# Fitting a nanobody to an HLA-E-like alpha chain

The binder covers a mostly helical surface of the HLA class I histocompatibility antigen, alpha chain E-like, from Hoplias malabaricus. Two helical stretches supply most of this surface, with loop and strand residues alongside.

Target sequence: MVFPKERTWNKHTLFYLFTVQSEESSHNIYQFSAVTLLDDTQTDSYSSRDGIRTPKQSWMKEIEESVWRTGTEKLKNEEQWVNKVLQLQLEAFRHKASERHVLQWRNGCEGVKLPDGSVSTLNCINEYGYDGEDLMSYNWTSRQWSVSVKEAQETVEKFNSGSGLDPVLSCQDCVKWMEIYLQHSPQHTPSEYLETCRNQSL

Starting nanobody: EVQLQESGGGLVQAGGSLRLSCAASGSIKNIYSYGWYRQAPGKQREVVAVIFEGLGEFYVDSVKGRFTISRDNAKNTVYLQMNSLKPEDTAVYYCNVVYGSLFYGNEWGKGTLVTVSS

Computed backbone of the complex, before any changes:
Amino acid sequence: MVFPKERTWNKHTLFYLFTVQSEESSHNIYQFSAVTLLDDTQTDSYSSRDGIRTPKQSWMKEIEESVWRTGTEKLKNEEQWVNKVLQLQLEAFRHKASERHVLQWRNGCEGVKLPDGSVSTLNCINEYGYDGEDLMSYNWTSRQWSVSVKEAQETVEKFNSGSGLDPVLSCQDCVKWMEIYLQHSPQHTPSEYLETCRNQSL
Amino acid sequence: EVQLQESGGGLVQAGGSLRLSCAASGSIKNIYSYGWYRQAPGKQREVVAVIFEGLGEFYVDSVKGRFTISRDNAKNTVYLQMNSLKPEDTAVYYCNVVYGSLFYGNEWGKGTLVTVSS
Repeated sequence: MVFPKERTWNKHTLFYLFTVQSEESSHNIYQFSAVTLLDDTQTDSYSSRDGIRTPKQSWMKEIEESVWRTGTEKLKNEEQWVNKVLQLQLEAFRHKASERHVLQWRNGCEGVKLPDGSVSTLNCINEYGYDGEDLMSYNWTSRQWSVSVKEAQETVEKFNSGSGLDPVLSCQDCVKWMEIYLQHSPQHTPSEYLETCRNQSL
Repeated sequence: EVQLQESGGGLVQAGGSLRLSCAASGSIKNIYSYGWYRQAPGKQREVVAVIFEGLGEFYVDSVKGRFTISRDNAKNTVYLQMNSLKPEDTAVYYCNVVYGSLFYGNEWGKGTLVTVSS
């Protein structure tokens, strides 16, 4: 196995994976979950069933209460948002809310930690999937949403008309959260990270 | 309903300073961010600086160390202090606020022109 010894340990990733699914239920209750990954290590989770944001690393418990609350409120707002997007896809695909369908939203950033502790942005992603297939994604060169399937066309038109959070702003927000997490996270090295990933067989 | 009004733009010599103000009127709930953006002729609008509620400030690399975003909560006003101005800072500067659940609230000011002469 080739183990890279290059200067990539200053490069970091932060990804959010949001999942919402419709349930076969007369209550129109949807299951929502959110997973946050810093350098592929889970920092915290939130689910509508538990109703709370749960730290998954000991150092996450050291985040200041006001910052933690800000992040929790963001997750609650994102829960409402992805439910709205799910409803749009149910309508666009002519599916019933009583049927089980899944919307996934993945967004995040890649950045380089600078000597002063700030993070310089390298890349961002913002993409949606529906029932396991690509649905729509943001094109960073054109600064427009693009469809992967024709059923997403009306939703993409709404997104390109300003519906929802601007992906550029979301990318900058991701970088701010990355800076916060790296201030609290123990030192990450390529060797230490790769060992942790090997020990967590998935 | 939220309305934004920028002020403080004008003509300034390179190396000079300006302070832009953005007054918000109306009721604002659940603030996500306040920001300053700019659009130079023939270019897309770009971010200059953003305050993320509860998190802190973001600056585009080209203005770090020269520009400072701040706000006065009592006056519902956001400021952009611009120091060491360069001709490439010439643009129309826009104030922006994002707020509310589901990010419905996304309001822009009318813009204020900043011209930096060499």

All structures and outcomes here are computed, and none has been confirmed by experiment. Numbering runs sequentially along each chain, without an antibody scheme. Each trial mutates the template, the best binder so far, which is replaced only when a variant improves on it.

## Trial 1

Which predicted tag, better, worse or tie, fits mutating glycine 54 to leucine, leucine 55 to isoleucine and glycine 100 to leucine? In CDR2, Gly54 grazes target Val67 and Thr70, while Leu55 rests on Thr70 and Trp177. In CDR3, Gly100 brushes target Asn77.

Far worse. No reliable pose emerges. Added bulk may crowd the interface, but no single mutation can be blamed.

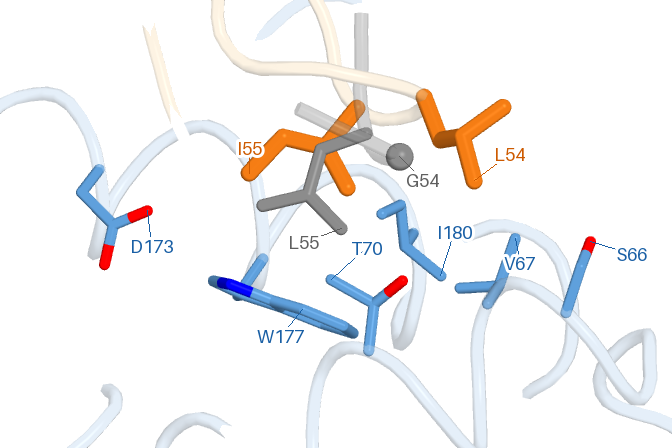
Leucine 55 to isoleucine and glycine 54 to leucine near target Val67, Thr70 and Trp177, with old side chains gray, new ones orange and target residues blue. The close-ups each come from a single predicted structure, whose polar contacts are dashed; a bond that most other predictions lack is treated as absent in the text.

## Trial 2

Is predicted binding diminished by mutating tyrosine 99 to histidine and serine 101 to glycine in CDR3? Tyr99 has no lasting target contact, and Ser101 skims target Asn77.

No, it is enhanced, and this variant becomes the template. Neither position gains contacts, but framework Tyr37 now hydrogen-bonds to target Asp166, Val47 moves from target Gln172 to Val168, and other packing rearranges. The benefit may be indirect, through loop shape.

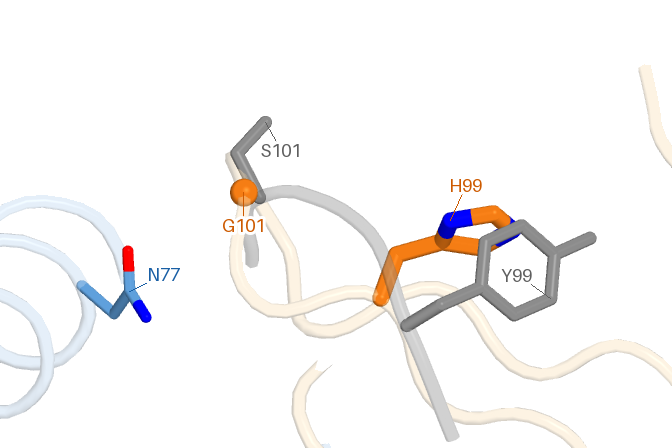
Serine 101 to glycine and tyrosine 99 to histidine, with target Asn77.

## Trial 3

Is predicted binding increased, decreased or unchanged by tyrosine 32 to proline, glycine 100 to serine and leucine 102 to tyrosine? In CDR1, Tyr32 lies against target Leu165 and Asp173, hydrogen-bonding to the latter. Gly100 and Leu102 graze target Asn77 and Gln80, respectively.

Sharply decreased, with no dependable pose. Proline lacks tyrosine's aromatic face and hydroxyl, a plausible cause, though the other mutations may contribute.

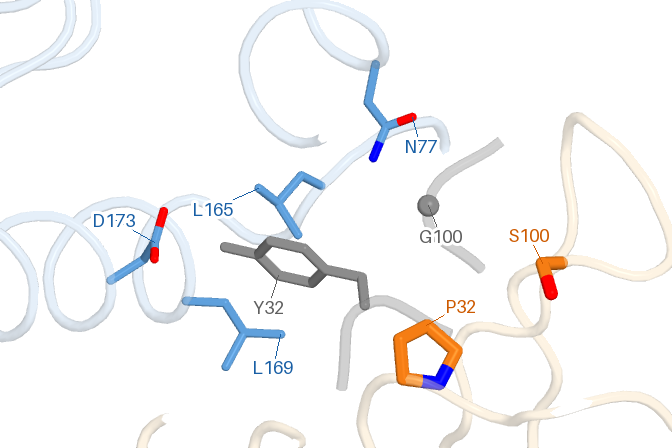
Tyrosine 32 to proline and glycine 100 to serine, overlaid on the template's pose near target Asn77, Leu165 and Asp173.

## Trial 4

Will valine 98 to isoleucine let the binder engage the target more strongly in the model? Val98, in CDR3, lightly touches target Leu165 and Leu169.

No, much less strongly. Ile98 grazes only Leu169, and binder Val47 leaves target Val168. Space may be tight, but these small changes hardly explain so large a drop.

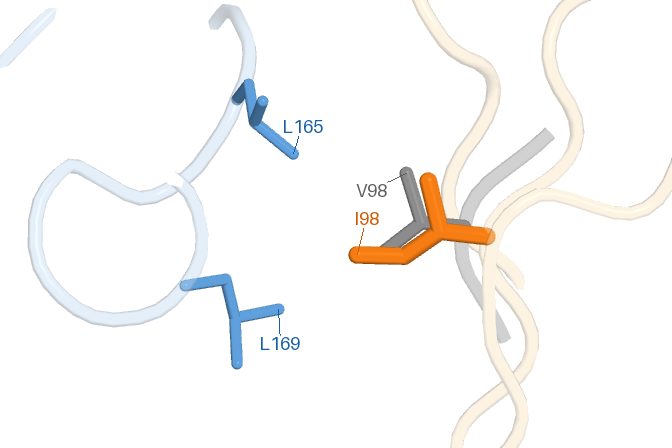
Valine 98 to isoleucine beside target Leu165 and Leu169.

## Trial 5

Does glutamate 53 to aspartate earn a prediction of better, worse or tie? Glu53, in CDR2, just reaches target Thr70.

Worse. Asp53 keeps the charge and the light contact. Binder Asn30 gains a hydrogen bond to target Asn77 while Val47 loses target Val168, an exchange that leaves the decline unexplained.

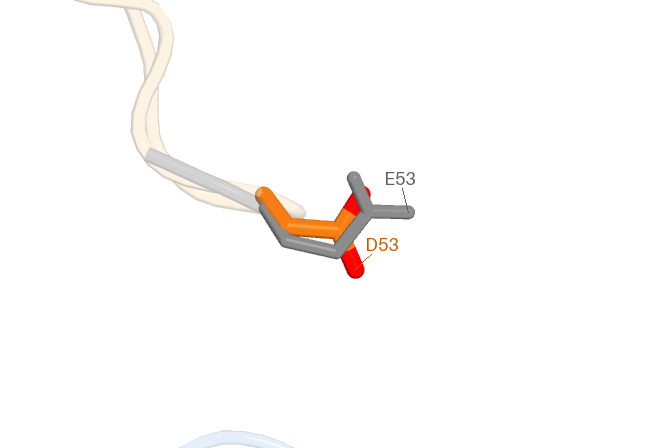
Glutamate 53 to aspartate, with no target residue near enough to draw.

## Trial 6

Is modelled binding diminished by leucine 55 to glutamate? Leu55 nestles against target Thr70, Lys176 and Trp177.

Yes, greatly, and the model cannot place the binder with confidence. Despite the nearby lysine, this site probably needs a nonpolar partner, since burying a carboxylate means stripping away its water.

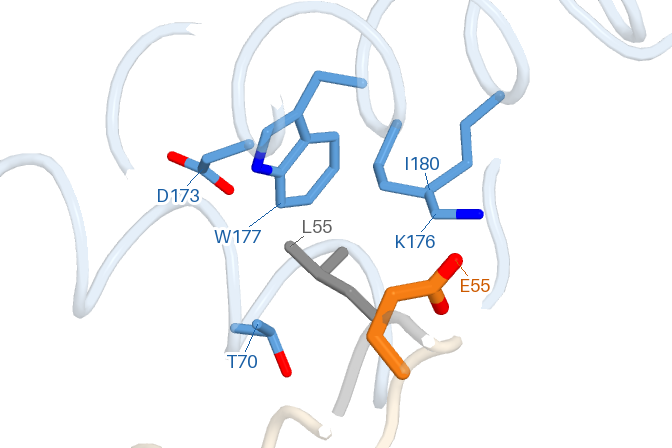
Leucine 55 to glutamate, overlaid on the template's pose near target Thr70, Lys176 and Trp177.

## Trial 7

Does glycine 54 to alanine leave predicted binding increased, decreased or unchanged? Gly54 skims target Thr70.

Markedly decreased. Ala54 packs against target Val67 and Thr70, but binder Tyr32 trades target Leu165 for Thr70 and Trp177, and the framework contacts with target Asp166 and Val168 vanish. Even a methyl group seems to push the binder askew, which also fits the result with leucine here in trial 1.

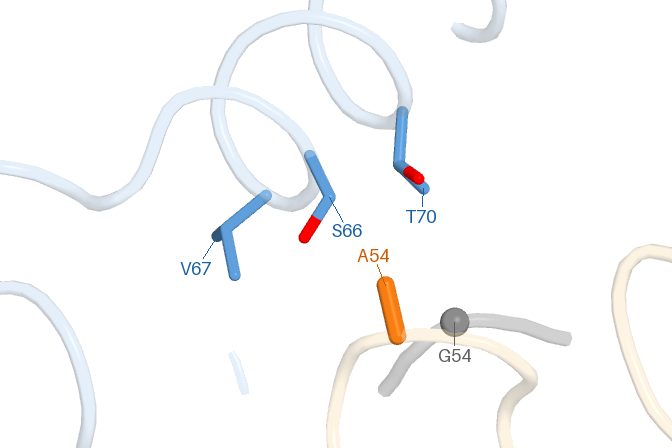
Glycine 54 to alanine beside target Ser66, Val67 and Thr70.

## Trial 8

Will isoleucine 28 to leucine, leucine 55 to isoleucine and phenylalanine 103 to glycine strengthen predicted engagement? Ile28, in CDR1, makes no steady contact. Leu55 meets target Thr70, Lys176 and Trp177, and Phe103, in CDR3, leans on target Lys84.

Yes, by a wide margin, and all three enter the template. Leu28 stays clear of the target, Ile55 exchanges Thr70 for target Ile180, and Gly103 brushes target Gln80, Trp81 and Lys84. Better nonpolar packing or a more pliable CDR3 could be responsible, but the contributions cannot be separated.

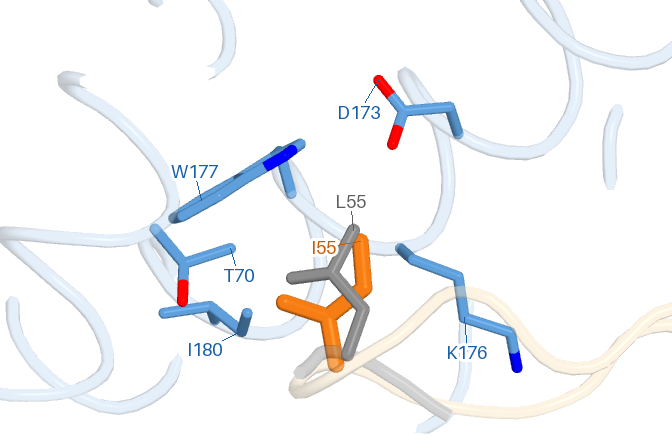
Leucine 55 to isoleucine among target Thr70, Lys176, Trp177 and Ile180.

## Trial 9

Is the prediction better, worse or a tie for phenylalanine 52 to valine with glutamate 57 to glutamine, both in CDR2? Phe52 spans target Leu169, Gln172, Asp173 and Lys176, and Glu57 shares a backbone hydrogen bond with Lys176.

Far worse, with no trustworthy pose. Valine probably cannot cover the ring's footprint, and losing a negative charge near the lysine may also cost something.

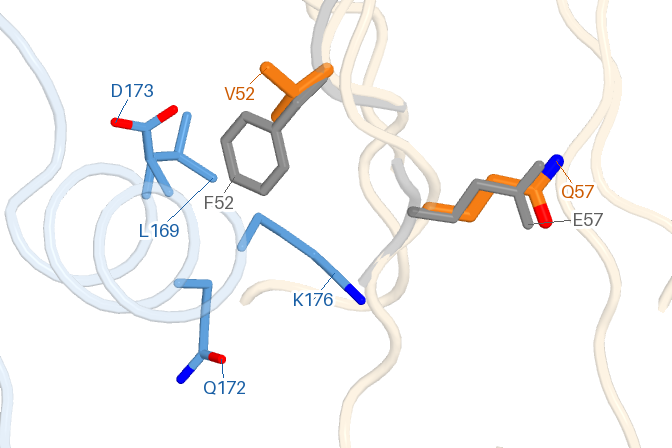
Phenylalanine 52 to valine and glutamate 57 to glutamine, overlaid on the template's pose near target Leu169, Gln172, Asp173 and Lys176.

## Trial 10

Do serine 33 to glycine and glycine 103 to threonine diminish predicted binding? Ser33, in CDR1, grazes target Leu169, and Gly103 brushes target Gln80, Trp81 and Lys84.

Yes, severely. The pose shifts, Gly33 loses contact, and Thr103 hydrogen-bonds to target Gly164, backbone to backbone. Binder Tyr32, Tyr37 and Phe52 lose target Leu165, Asp166 and Gln172, respectively. Either mutation might reshape its loop.

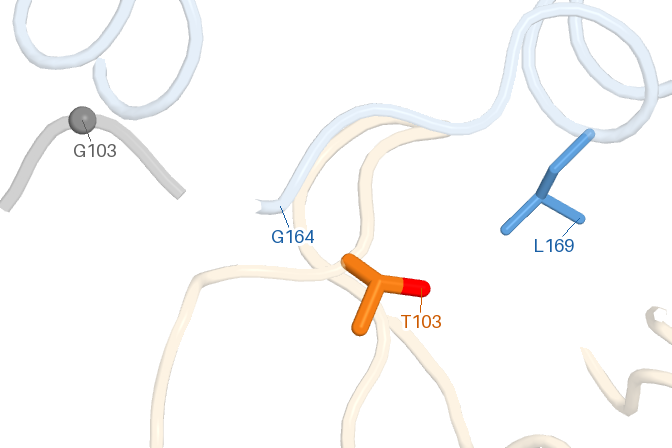
Glycine 103 to threonine near target Gly164 and Leu169, with the old binder overlaid on the new pose.

## Trial 11

Is computed binding increased, decreased or unchanged by phenylalanine 52 to asparagine? The ring covers target Leu169, Gln172, Asp173 and Lys176.

Greatly decreased. The binder adopts another pose, with Asn52 only skimming target Leu122, Asn123 and Trp140. Made alone, this mutation suggests that the broad nonpolar ring anchors the binder on the helix.

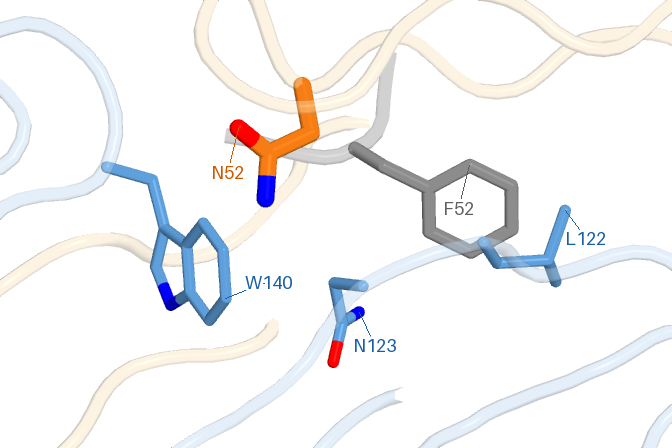
Phenylalanine 52 to asparagine near target Leu122, Asn123 and Trp140, with the old binder overlaid on the new pose.

## Trial 12

Will phenylalanine 58 to histidine, valine 98 to tyrosine and leucine 102 to tyrosine give stronger modelled engagement? Phe58, in CDR2, rests on target Gln172, Val98 grazes target Leu165 and Leu169, and Leu102 shares a backbone hydrogen bond with target Gln80.

No, much weaker. His58 keeps Gln172, Tyr98 presses on both leucines, and Tyr102 hydrogen-bonds to target Asn77. However, binder Tyr32 loses Leu165, and Tyr104 loses packing on target Asn77 and Glu78. The new rings may displace more useful ones.

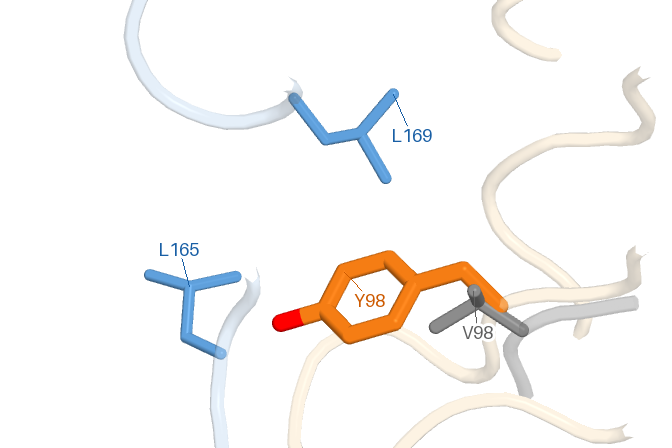
Valine 98 to tyrosine beside target Leu165 and Leu169.

## Trial 13

Would the model tag tyrosine 32 to leucine with glycine 101 to arginine as better, worse or tie? Tyr32 contacts target Leu165 and hydrogen-bonds to Asp173, while Gly101 skims target Asn77 and Gln80.

Far worse, and the pose is uncertain. Leucine cannot supply that hydrogen bond, and arginine may be too bulky for its spot, so either could be the cause.

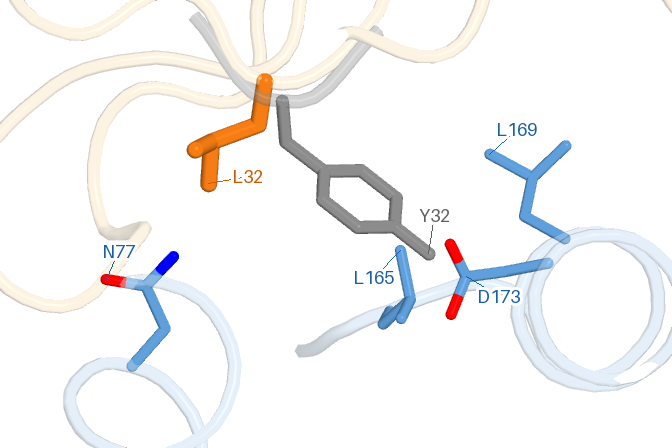
Tyrosine 32 to leucine, overlaid on the template's pose near target Leu165, Leu169 and Asp173.

## Trial 14

Is expected binding diminished by phenylalanine 58 to tyrosine, valine 98 to phenylalanine and tyrosine 104 to phenylalanine? Phe58 meets target Gln172, and Val98 brushes target Leu165 and Leu169. In CDR3, Tyr104 sits among target Asn77, Glu78, Trp81, Gly164 and Leu165, hydrogen-bonding to Glu78.

Yes, heavily. In a shifted pose, Tyr58 keeps Gln172, Phe98 packs on Leu169, and Phe104 moves to target Gln80 and Trp81 without the Glu78 bond. The missing hydroxyl and added bulk at 98 are both plausible causes.

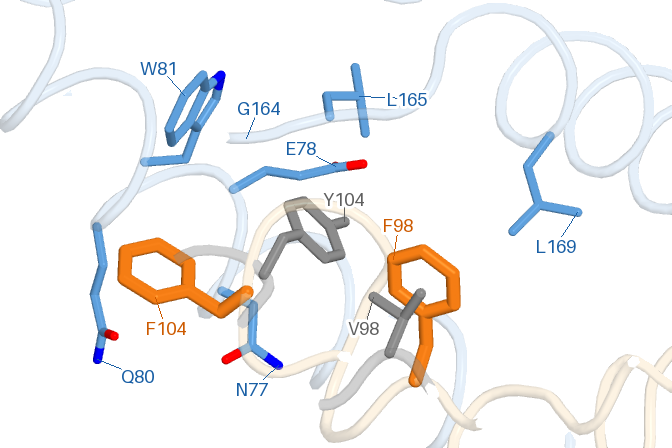
Tyrosine 104 to phenylalanine and valine 98 to phenylalanine near target Glu78, Trp81, Leu165 and Leu169.

## Trial 15

Should glutamate 53 to arginine be classed as increasing, decreasing or preserving predicted binding? Glu53 makes only glancing contact with target Thr70.

Decreasing it steeply, with no credible pose. Since aspartate also falls short, both length and charge may matter, although the contacts do not show why.

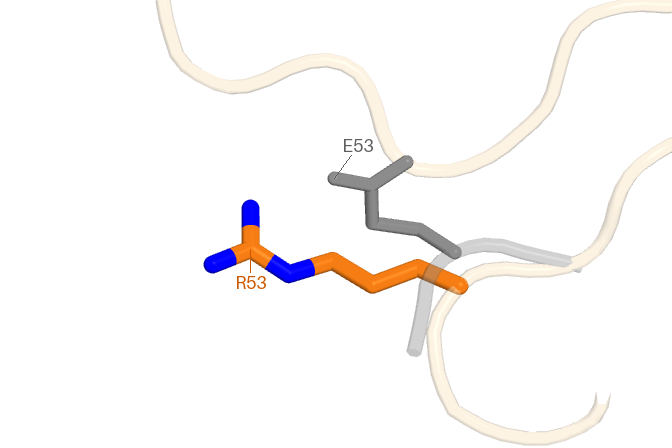
Glutamate 53 to arginine, overlaid on the template's pose, with no target residue close enough to draw.

## Trial 16

Will serine 33 to proline and isoleucine 55 to asparagine let the modelled binder engage more strongly? Ser33 grazes target Leu169, and Ile55 fits against target Lys176, Trp177 and Ile180.

No, far less strongly, and no convincing pose forms. Polar asparagine probably suits this patch poorly, as glutamate does, though proline could also distort CDR1.

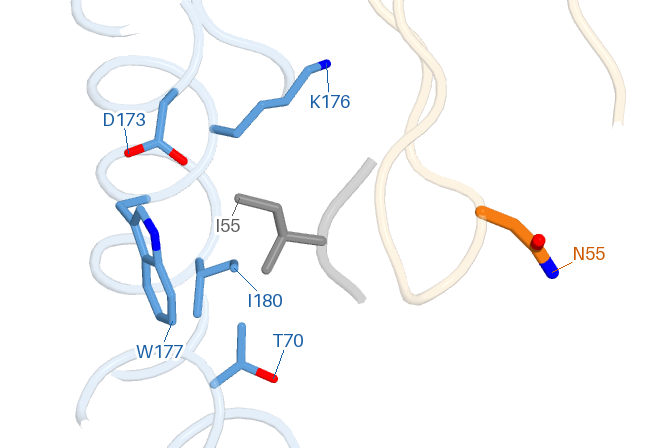
Isoleucine 55 to asparagine, overlaid on the template's pose near target Lys176, Trp177 and Ile180.

## Trial 17

Which predicted tag suits glycine 100 to leucine: better, worse or tie? Gly100 lightly touches target Asn77.

Better, and it joins the template. Leu100 packs against target Glu73 and Asn77. Binder Gly103 gains a backbone hydrogen bond to Asn77, while Leu102 loses its bond to target Gln80 and Tyr104 leaves Asn77. Leucine probably fills spare room along the helix. This points toward position 54 as the trouble in trial 1, although that template differs.

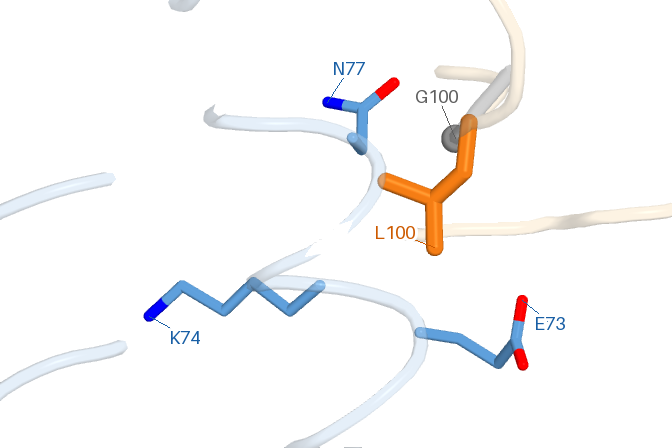
Glycine 100 to leucine beside target Glu73, Lys74 and Asn77.

## The resulting design

The variant from trial 17 is the best overall, predicted to be far better than the start, with a confidently modelled interface. It carries Leu28, Ile55, His99, Leu100, Gly101 and Gly103 as mutations.

Final nanobody: EVQLQESGGGLVQAGGSLRLSCAASGSLKNIYSYGWYRQAPGKQREVVAVIFEGIGEFYVDSVKGRFTISRDNAKNTVYLQMNSLKPEDTAVYYCNVVHLGLGYGNEWGKGTLVTVSS

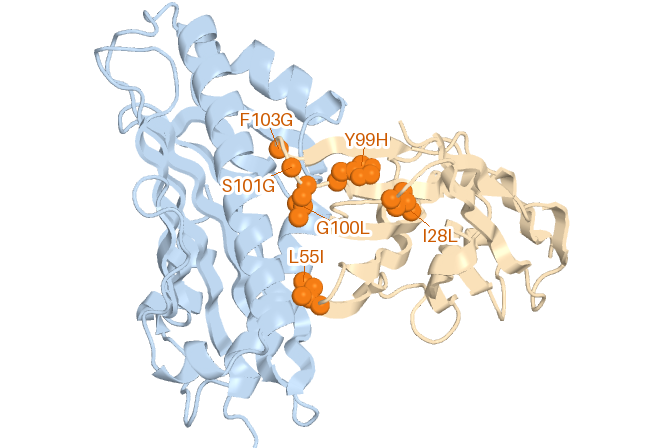
The whole final complex, with the target pale blue, the binder pale orange and side chains that differ from the start as orange spheres.

## What this target wants

The predictions favor an aromatic ring at binder position 52, over target Leu169, Gln172 and Asp173, and a branched nonpolar side chain at 55, against target Trp177 and Ile180. Leucine at 100 suits target Glu73 and Asn77. Binder Tyr32 and Tyr104 combine packing with hydrogen bonds to target Asp173 and Glu78, respectively, though neither is tested alone. Framework Tyr37 and Val47 add support at target Asp166 and Val168.

They also favor keeping binder Glu53, Gly54 and Val98, and, less certainly, glycines at 101 and 103, whose backbones bond to target Asn77. They disfavor small residues at 52, polar or charged ones at 55, and extra bulk at 54 or 98, even when it adds contacts.